Q: Which surface of the target does this nanobody cover? The target is an Immunity protein 63 domain-containing protein from Eubacteriales.

Target: MEVKILETDELKNEMECQINSVLPDLSLNNINFSIGTDNSPEGIYIYMQNDMYHYVITEKGKVCIHRQINTEEEVLWIILNEILFQVALDYAIQNRIPGKDFRRKLFEKEIELFSKFGVNFGRRKDEEINEILKRRPYNDK

Starting nanobody: QVQLVESGGGLVQVGGSLRLSCVVSGSRFYRSTIGWYRQAPGKRREMVADIEPLYEPEYAGSVKGRFTISRDNAKKTSYLQMNNVKPEDTGVYYCRLLYFTEYWGQGTQVTVSS

Computed backbone of the complex, before any changes:
């Protein structure tokens, strides 16, 4: 089945709709749904150009990241990584257990949040976390 | 735009303590490495301490055991607690934030007197 590529404004609306249907209070205001290039204001840019989605991060007038993306699902994954980390971080700060590694609450919450958007997203996040823990195991004090 | 504002510098006696603060404006604090660097007159800027996101701090050998870096992600603030200061700790202390590029504060002067 052929997947339609959305124009930038349609992409924004579709991403907002999908995200807010799961977590109604989330904002995408920290993402610019517009073209990002060298000398663009510092930020995160997601847009459609030449039948491809683009993910761009700029710092100090330079493009630091530029990824081309073929699917809405991968765009959603990228957006969720940009916005859910802060949600999980805030949760971990508010629910810190003294003497336990801070990341226990953070990673638990990330897996929970990503799983709400699909079992495959939850599994993908869990795999990323497991790789982190192989290199940096939990360290309870 | 990301901005870093250091505070807490000043005059401190040998063996005393001082706490520096670096407040970061912008959305990248908790994904960034934050660190403290210092520069004495006529010397190059050198690392004092840094802390990667969600990792344990690293310290220069000359301050290990005397200085403690911390970060408060909720306040977007890094602290450098300086204990048992020595004359060689005198210099301008700079806060550094690194994600893809570096951001530096304007620095805060620490002067250790006998």
């Amino acid at each position: 089945m052929e997947v339609k590529i959305l124009e930038t404004d349609e992409l924004k609306n579709e991403m907002e709709c999908q995200i807010n249907s799961v977590l109604p209070d989330l904002s995408l205001n920290n993402i610019n749904f517009s073209i990002g290039t060298d000398n663009s204001p510092e930020g995160i840019y997601i847009y459609m150009q030449n039948d491809m989605y683009h993910y761009v991060i700029t710092e100090k007038g330079k493009v630091c990241i530029h990824r081309q993306i073929n699917t809405e699902e991968e765009v959603l994954w990228i957006i969720l990584n940009e916005i859910l980390f802060q949600v999980a971080l805030d949760y971990a700060i508010q629910n810190r257990i003294p003497g336990k590694d801070f990341r226990r609450k953070l990673f638990e919450k990330e897996i929970e949040l990503f799983s709400k958007f699909g079992v495959n997203f939850g599994r993908r996040k869990d795999e990323e976390i497991n790789e982190i823990l192989k290199r940096r195991p939990y360290n309870d004090k | 735009q990301v901005q870093l504002v250091e505070s807490g510098g000043g005059l401190v006696q040998v063996g005393g303590s001082l706490r520096l603060s670096c407040v970061v404006s912008g959305s990248r604090f908790y994904r960034s490495t934050i660190g403290w660097y210092r520069q004495a007159p006529g010397k190059r800027r050198e690392m004092v301490a840094d802390i990667e996101p969600l990792y344990e701090p690293e310290y220069a050998g000359s301050v290990k055991g005397r200085f403690t870096i911390s970060r408060d992600n909720a306040k977007k603030t890094s602290y450098l607690q300086m204990n048992n200061v020595k004359p060689e700790d005198t210099g301008v202390y700079y806060c550094r934030l690194l994600y893809f590029t570096e951001y530096w504060g304007q620095g805060t002067q620490v002067t250790v007197s006998s």

A: It covers a largely hydrophobic helical face and a neighbouring stretch of strands bearing isoleucines and charged residues. These structures and outcomes all come from prediction, with no binding measured. Numbering runs sequentially along each chain rather than by an antibody scheme. Mutations are always in the binder, and each mutant is compared with the working design, the best so far.

Q: In CDR3, Phe100 rests against target Ile57, Glu59, Cys64 and Ile65, and Thr101 hydrogen-bonds to Glu59. Is F100M+T101Q predicted to be an improvement or a regression?

A: A regression. The mutant cannot be placed reliably, so its contacts are unknown. Flexible methionine may fill the hydrophobic patch less well than a ring, or glutamine may be too long for threonine's bond.

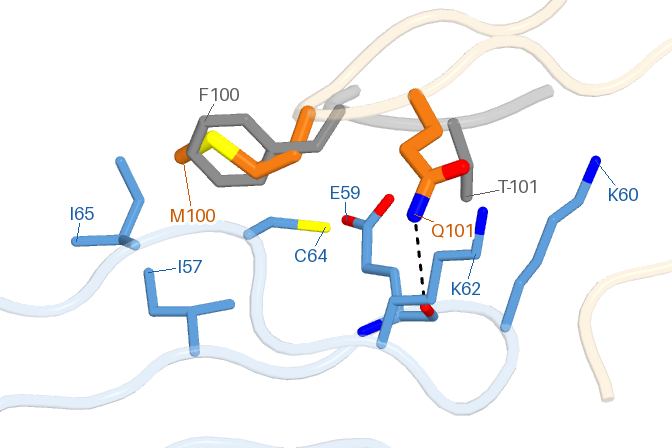
F100M+T101Q near target Ile57, Glu59, Cys64 and Ile65, with old side chains gray, new ones orange and target residues blue. These views use one predicted model apiece and draw its polar contacts as dashes; some don't hold up in repeat predictions, and the text doesn't count them.

Q: Arg28 in CDR1 forms a salt bridge with target Glu59. How does R28Q+F100I, which also replaces that CDR3 ring, alter modelled recognition?

A: Recognition worsens, and the pose is uncertain. Glutamine lacks the charge for a salt bridge and isoleucine lacks the flat aromatic face; either could matter.

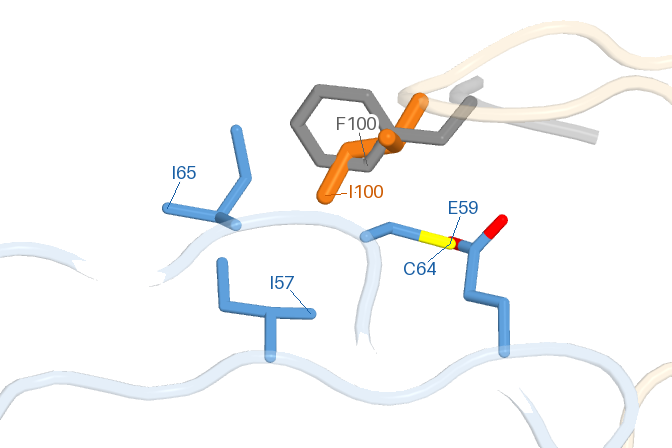
F100I beside target Ile57, Glu59, Cys64 and Ile65.

Q: Tyr103 hydrogen-bonds to target Glu42 and leans on Lys60, near Thr101's bonds to Glu59. Does T101G+Y103A make a weaker predicted binder?

A: Yes, much weaker, with no dependable pose. Both hydroxyls disappear and glycine loosens the backbone, which probably unsettles CDR3.

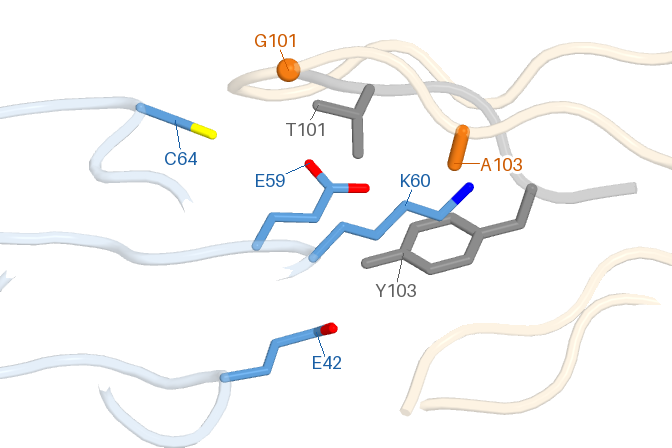
T101G+Y103A with target Glu42, Glu59 and Lys60.

Q: In CDR2, Glu52 has no lasting contact, while Leu54 sits among target Phe85, Phe102, Arg103 and Leu106. Estimate whether E52D+L54F improves, impairs or maintains binding.

A: It likely improves predicted binding, and becomes the working design. Asp52 forms a salt bridge with target Arg136, as does binder Glu56. Phe54 trades target Phe102 for Phe107, while binder Tyr55 moves from Arg136 to Phe102. Fuller packing and better charge pairing are both plausible causes.

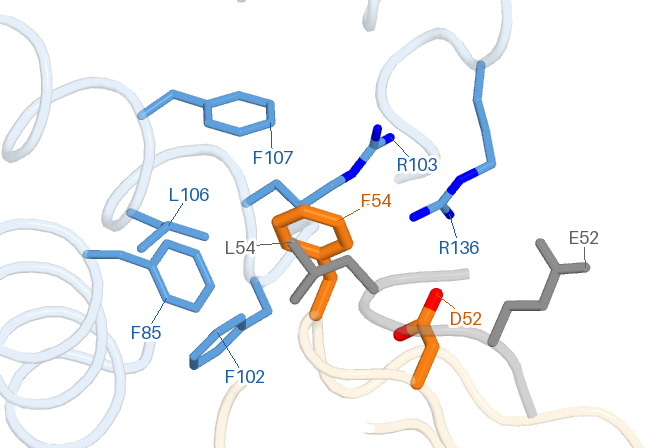
E52D+L54F among target Phe85, Arg103, Leu106, Phe107 and Arg136.

Q: Arg31 hydrogen-bonds to the backbone of target Asn81 and lies against Phe85; Tyr55 now covers target Ile93 and Phe102. Does R31N+Y55K come out as an improvement or a regression?

A: A large predicted regression, without a trustworthy pose. Asparagine may be too short to reach that backbone, and lysine brings charge to a hydrophobic spot.

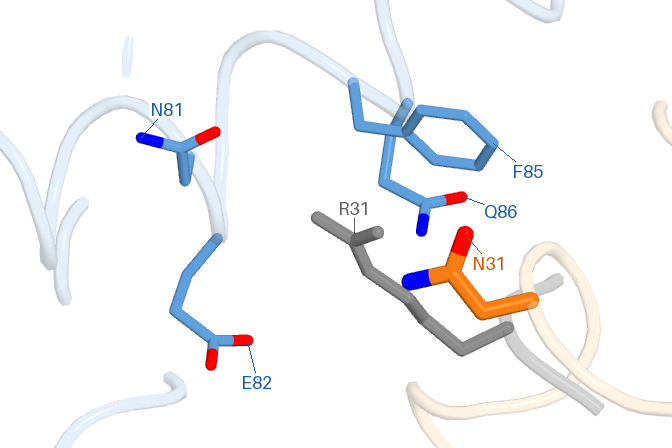
R31N near target Asn81, Glu82 and Phe85.

Q: Arg28 now touches target Ile44 while pairing with Glu59. What does R28S+R31K, replacing both CDR1 arginines, do to predicted recognition?

A: Recognition worsens sharply, and the binder's position is unresolved. Serine cannot keep the salt bridge. Lysine retains the charge at 31 but lacks arginine's flat guanidinium group, which may suit Asn81 and Phe85.

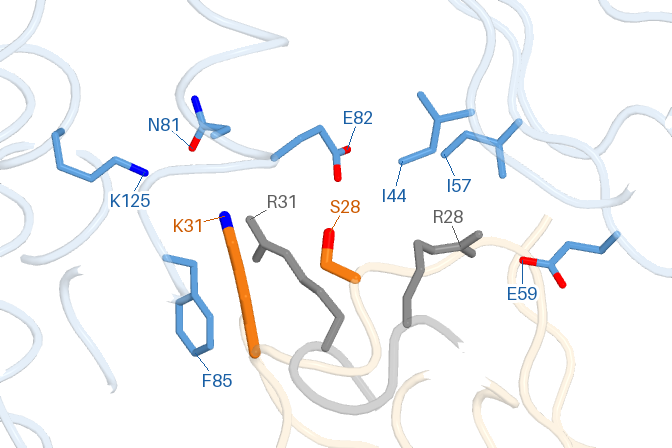
R28S+R31K with target Ile44, Glu59, Asn81 and Phe85.

Q: Glu102 makes a backbone hydrogen bond to target Lys60. Is R28W+E102D, which again replaces the arginine paired with Glu59, expected to bind more weakly?

A: Yes, far more weakly, with no convincing pose. Aspartate could in principle keep a backbone bond, so suspicion falls on the bulky, uncharged tryptophan, though neither mutation appears alone.

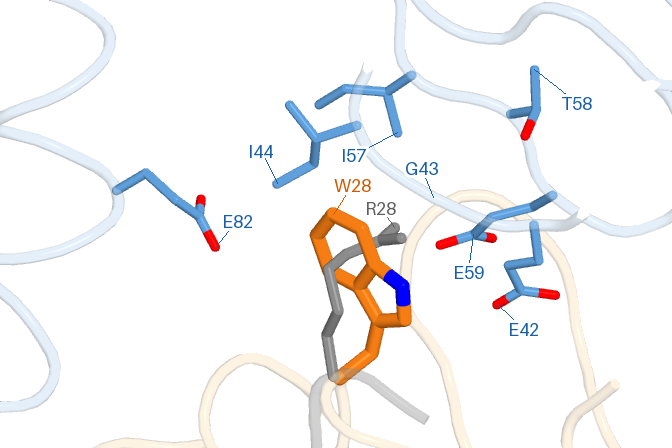
R28W laid onto the earlier design's pose, near target Ile44, Glu59 and Glu82.

Q: Tyr99 only grazes target Glu59, while Arg31 holds Asn81 and Phe85. What is your estimate for R31Y+Y99F?

A: It likely impairs binding severely; the prediction settles on no clear arrangement. Tyr99 loses just a hydroxyl, so the loss of arginine's charge and hydrogen bonding seems the likelier cause.

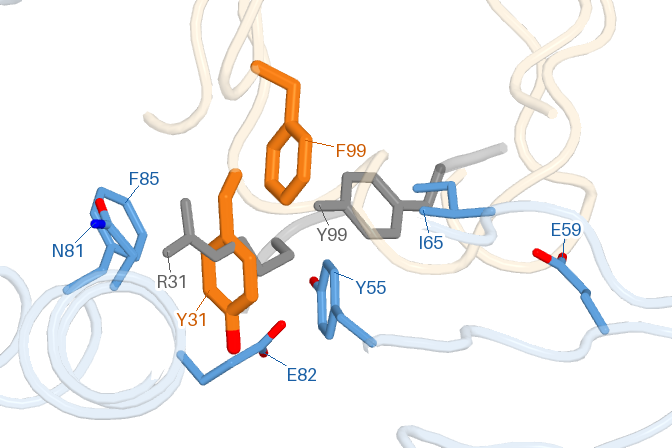
R31Y+Y99F with target Glu59, Asn81 and Phe85.

Q: Y55V+Y99K changes the ring over target Ile93 and Phe102 and the one skimming Glu59. Improvement or regression?

A: A large predicted regression, leaving the pose in doubt. Valine is hydrophobic but may be too small to span that patch, and lysine at 99 could disturb CDR3.

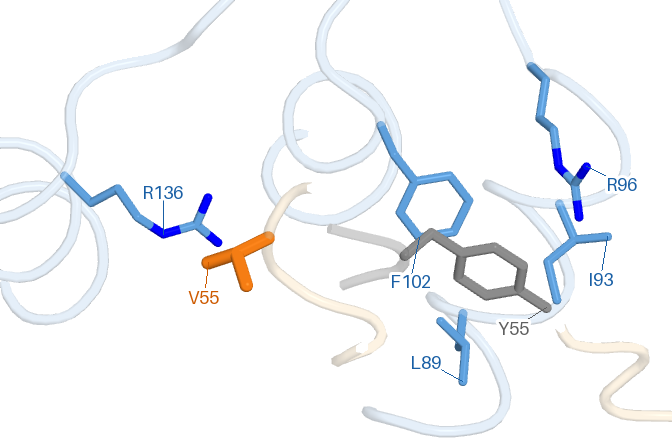
Y55V laid onto the earlier design's pose, near target Leu89, Ile93 and Phe102.

Q: Tyr30 lies across target Phe85, Gln86 and Leu89, and Tyr103 bonds to Glu42. How does Y30D+Y103H alter modelled recognition?

A: Recognition becomes much worse, with no reliable placement. Aspartate would put a negative charge on a mostly nonpolar surface near target Glu82, and histidine may fall short of Glu42.

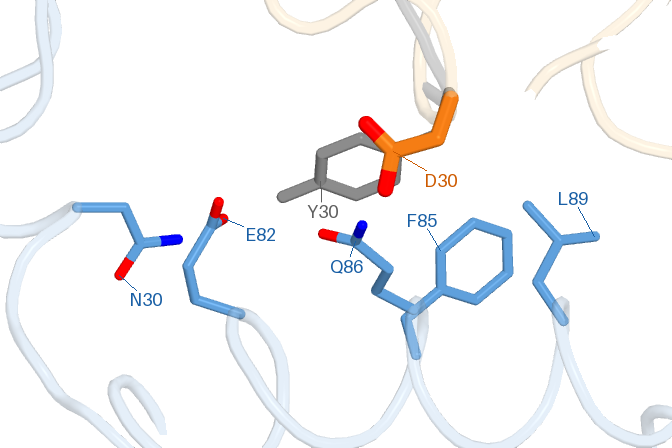
Y30D laid onto the earlier design's pose, near target Glu82, Phe85, Gln86 and Leu89.

Q: Does R31P alone, at the position touching target Asn81 and Phe85, weaken predicted binding?

A: Yes, greatly, and no credible pose emerges. Here one mutation is enough. Proline removes arginine's contacts but also constrains the loop, so both effects may contribute. The other replacements at 31 are consistent with a need for arginine.

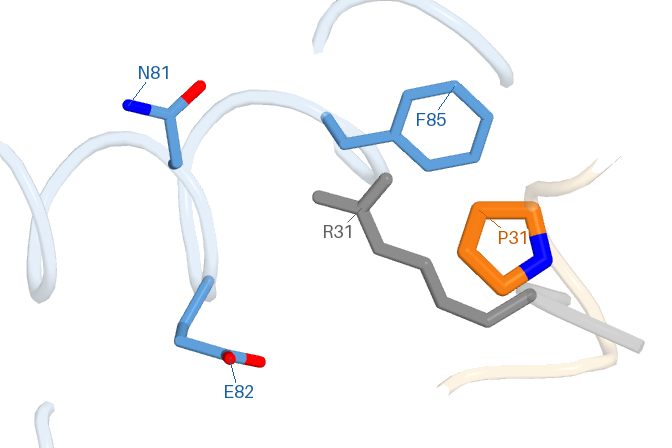
R31P beside target Asn81, Glu82 and Phe85.

Q: Tyr30 covers target Phe85, Gln86 and Leu89; Tyr55 covers Ile93 and Phe102. Would you expect Y30R+Y55F to improve, impair or maintain binding?

A: It likely impairs predicted binding badly, and the contacts cannot be read. Position 55 keeps its ring, so swapping a ring for a charged chain at 30 looks more disruptive.

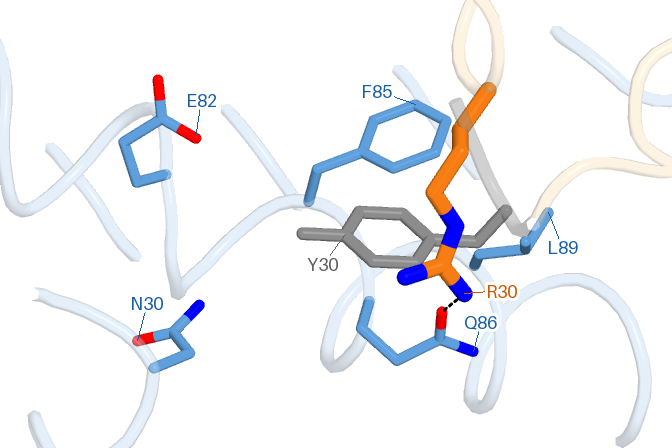
Y30R near target Phe85, Gln86 and Leu89.

Q: Pro53 lightly brushes target Phe85, Leu89 and Phe102. Is P53K a predicted improvement or regression?

A: An improvement, and it is carried forward. Lys53 lies against target Phe85. Binder Tyr55 gains target Leu89 and Tyr103 gains Glu59, while binder Glu56 loses some packing with Arg136. No new salt bridge appears, so the benefit may come from lysine's hydrocarbon stem or a freer CDR2 backbone.

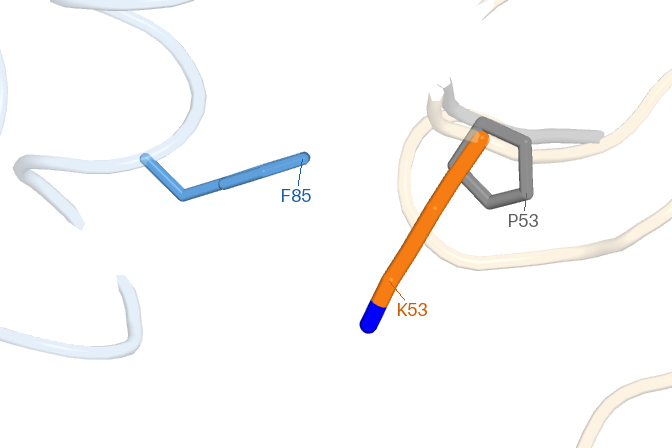
P53K beside target Phe85.

Q: Tyr30 now hydrogen-bonds to the backbone of target Glu82 and touches Phe85 and Gln86; Phe100 still covers Ile57, Cys64 and Ile65. How does Y30R+F100S alter predicted recognition?

A: It deteriorates greatly, and the pose is undetermined. An aromatic ring goes from each side of the interface, and small, polar serine probably leaves the isoleucines uncovered.

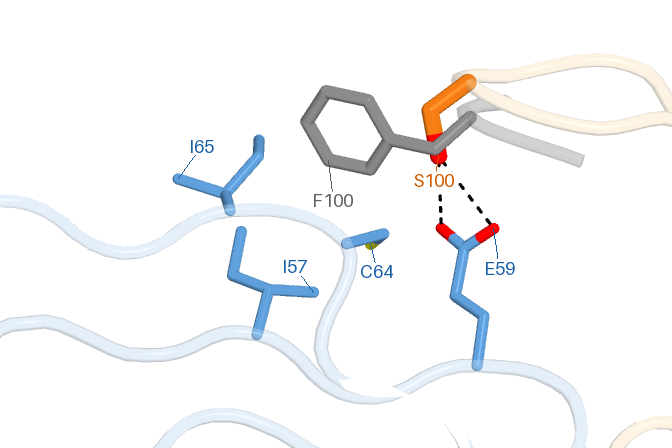
F100S with target Ile57, Glu59, Cys64 and Ile65.

Q: Gly26 just reaches target Glu42, and Phe54 nestles among Phe85, Arg103, Leu106 and Phe107. Is G26A+F54N modelled as a weaker binder?

A: Yes, much weaker. Ala26 makes no persistent contact, and Asn54 only skims target Phe85, Arg103, Phe107 and Ile132. Binder Tyr99 replaces Tyr103 against Glu59. An underfilled hydrophobic pocket is the likeliest explanation, though alanine may contribute.

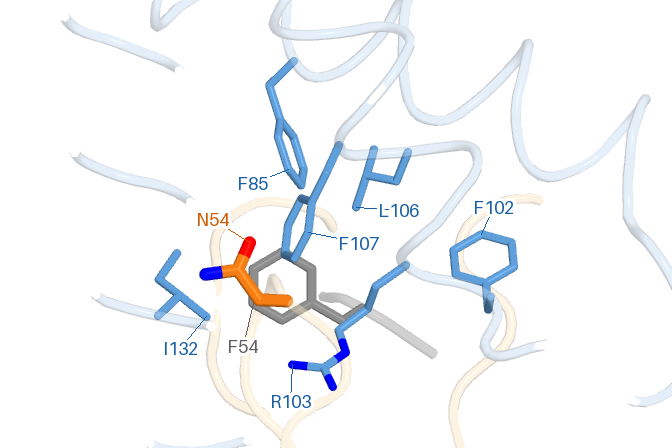
F54N among target Phe85, Arg103, Leu106, Phe107 and Ile132.

Q: Phe54 occupies that same pocket, and Tyr103 engages target Glu42, Glu59 and Lys60. Estimate the effect of F54W+Y103N.

A: It likely impairs predicted binding. Trp54 keeps the pocket contacts and adds target Ile132, while binder Glu56 and Tyr99 gain packing with Arg136 and Glu59. However, Asn103 retains only a faint touch on Lys60. That loss may outweigh the gains, but tryptophan's own effect is unknown.

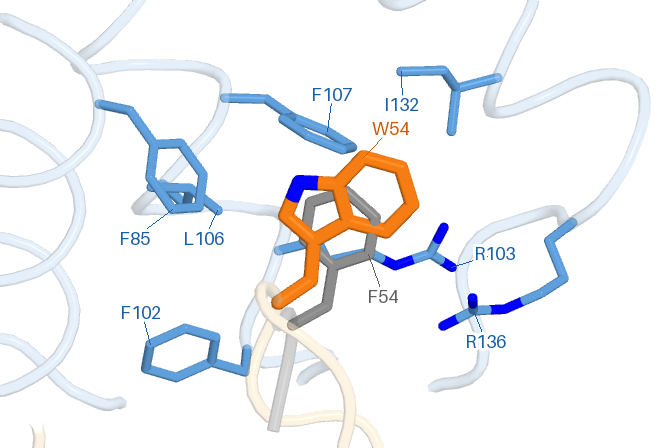
F54W among target Phe85, Arg103, Leu106, Phe107 and Ile132.

Q: Ser32 has no consistent partner, and Tyr55 touches target Leu89, Ile93 and Phe102. Is S32K+Y55F an improvement or a regression?

A: A predicted improvement, so it becomes the working design. Lys32 forms salt bridges with target Glu42 and Glu59. Phe55 keeps Ile93 and Phe102, and binder Tyr30 takes over Leu89. The new charge pairing is an appealing explanation, although the mutations come together. Phenylalanine seems tolerated at 55, which further implicates Arg30 in the earlier Y30R+Y55F result.

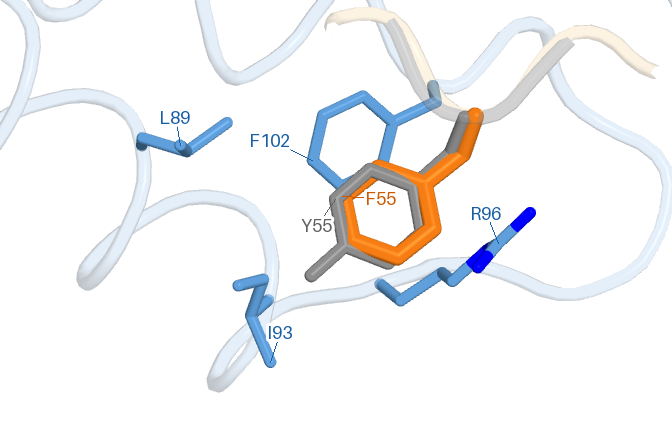
Y55F near target Leu89, Ile93 and Phe102.

Q: Which design is best overall?

A: The one carrying S32K+E52D+P53K+L54F+Y55F. Its predicted binding is far better than the starting design's, and its interface is modelled with confidence.

Final nanobody: QVQLVESGGGLVQVGGSLRLSCVVSGSRFYRKTIGWYRQAPGKRREMVADIDKFFEPEYAGSVKGRFTISRDNAKKTSYLQMNNVKPEDTGVYYCRLLYFTEYWGQGTQVTVSS

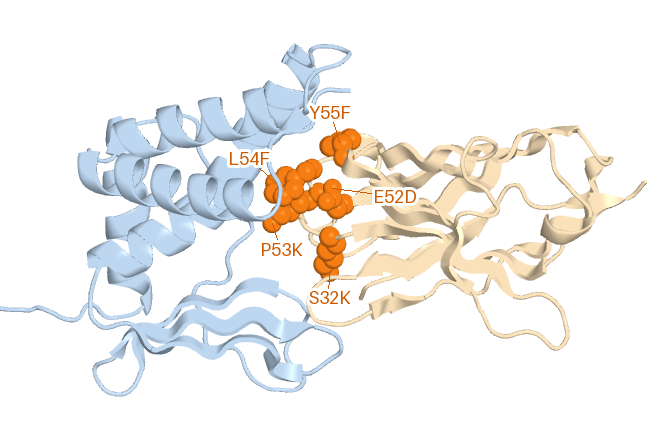
The whole final complex, with the target pale blue, the binder pale orange and side chains that differ from the start as orange spheres.

Q: What does this target want from a binder?

A: The predictions favor aromatic rings on its hydrophobic patches: binder Tyr30 across Phe85, Gln86 and Leu89; Phe54 among Phe85, Arg103, Leu106 and Phe107; a ring at 55 over Ile93 and Phe102; and Phe100 on Ile57, Cys64 and Ile65. Binder Lys53 adds packing against Phe85.

They also favor complementary charges. In the final model, binder Arg28 and Arg31 pair with target Glu82, Arg31 also bonds to the Asn81 backbone, and Lys32 bridges Glu42 and Glu59. Binder Glu56 pairs with target Arg136, whereas Asp52 no longer shows its earlier bridge. Binder Thr101, Glu102 and Tyr103 hold the target's Glu42, Glu59 and Lys60 through hydrogen bonds.

The predictions argue against replacing the CDR1 arginines, putting small or charged side chains in place of those rings, or shortening Tyr103. Because most mutations come in pairs, these warnings are firmer as a pattern than for any single substitution.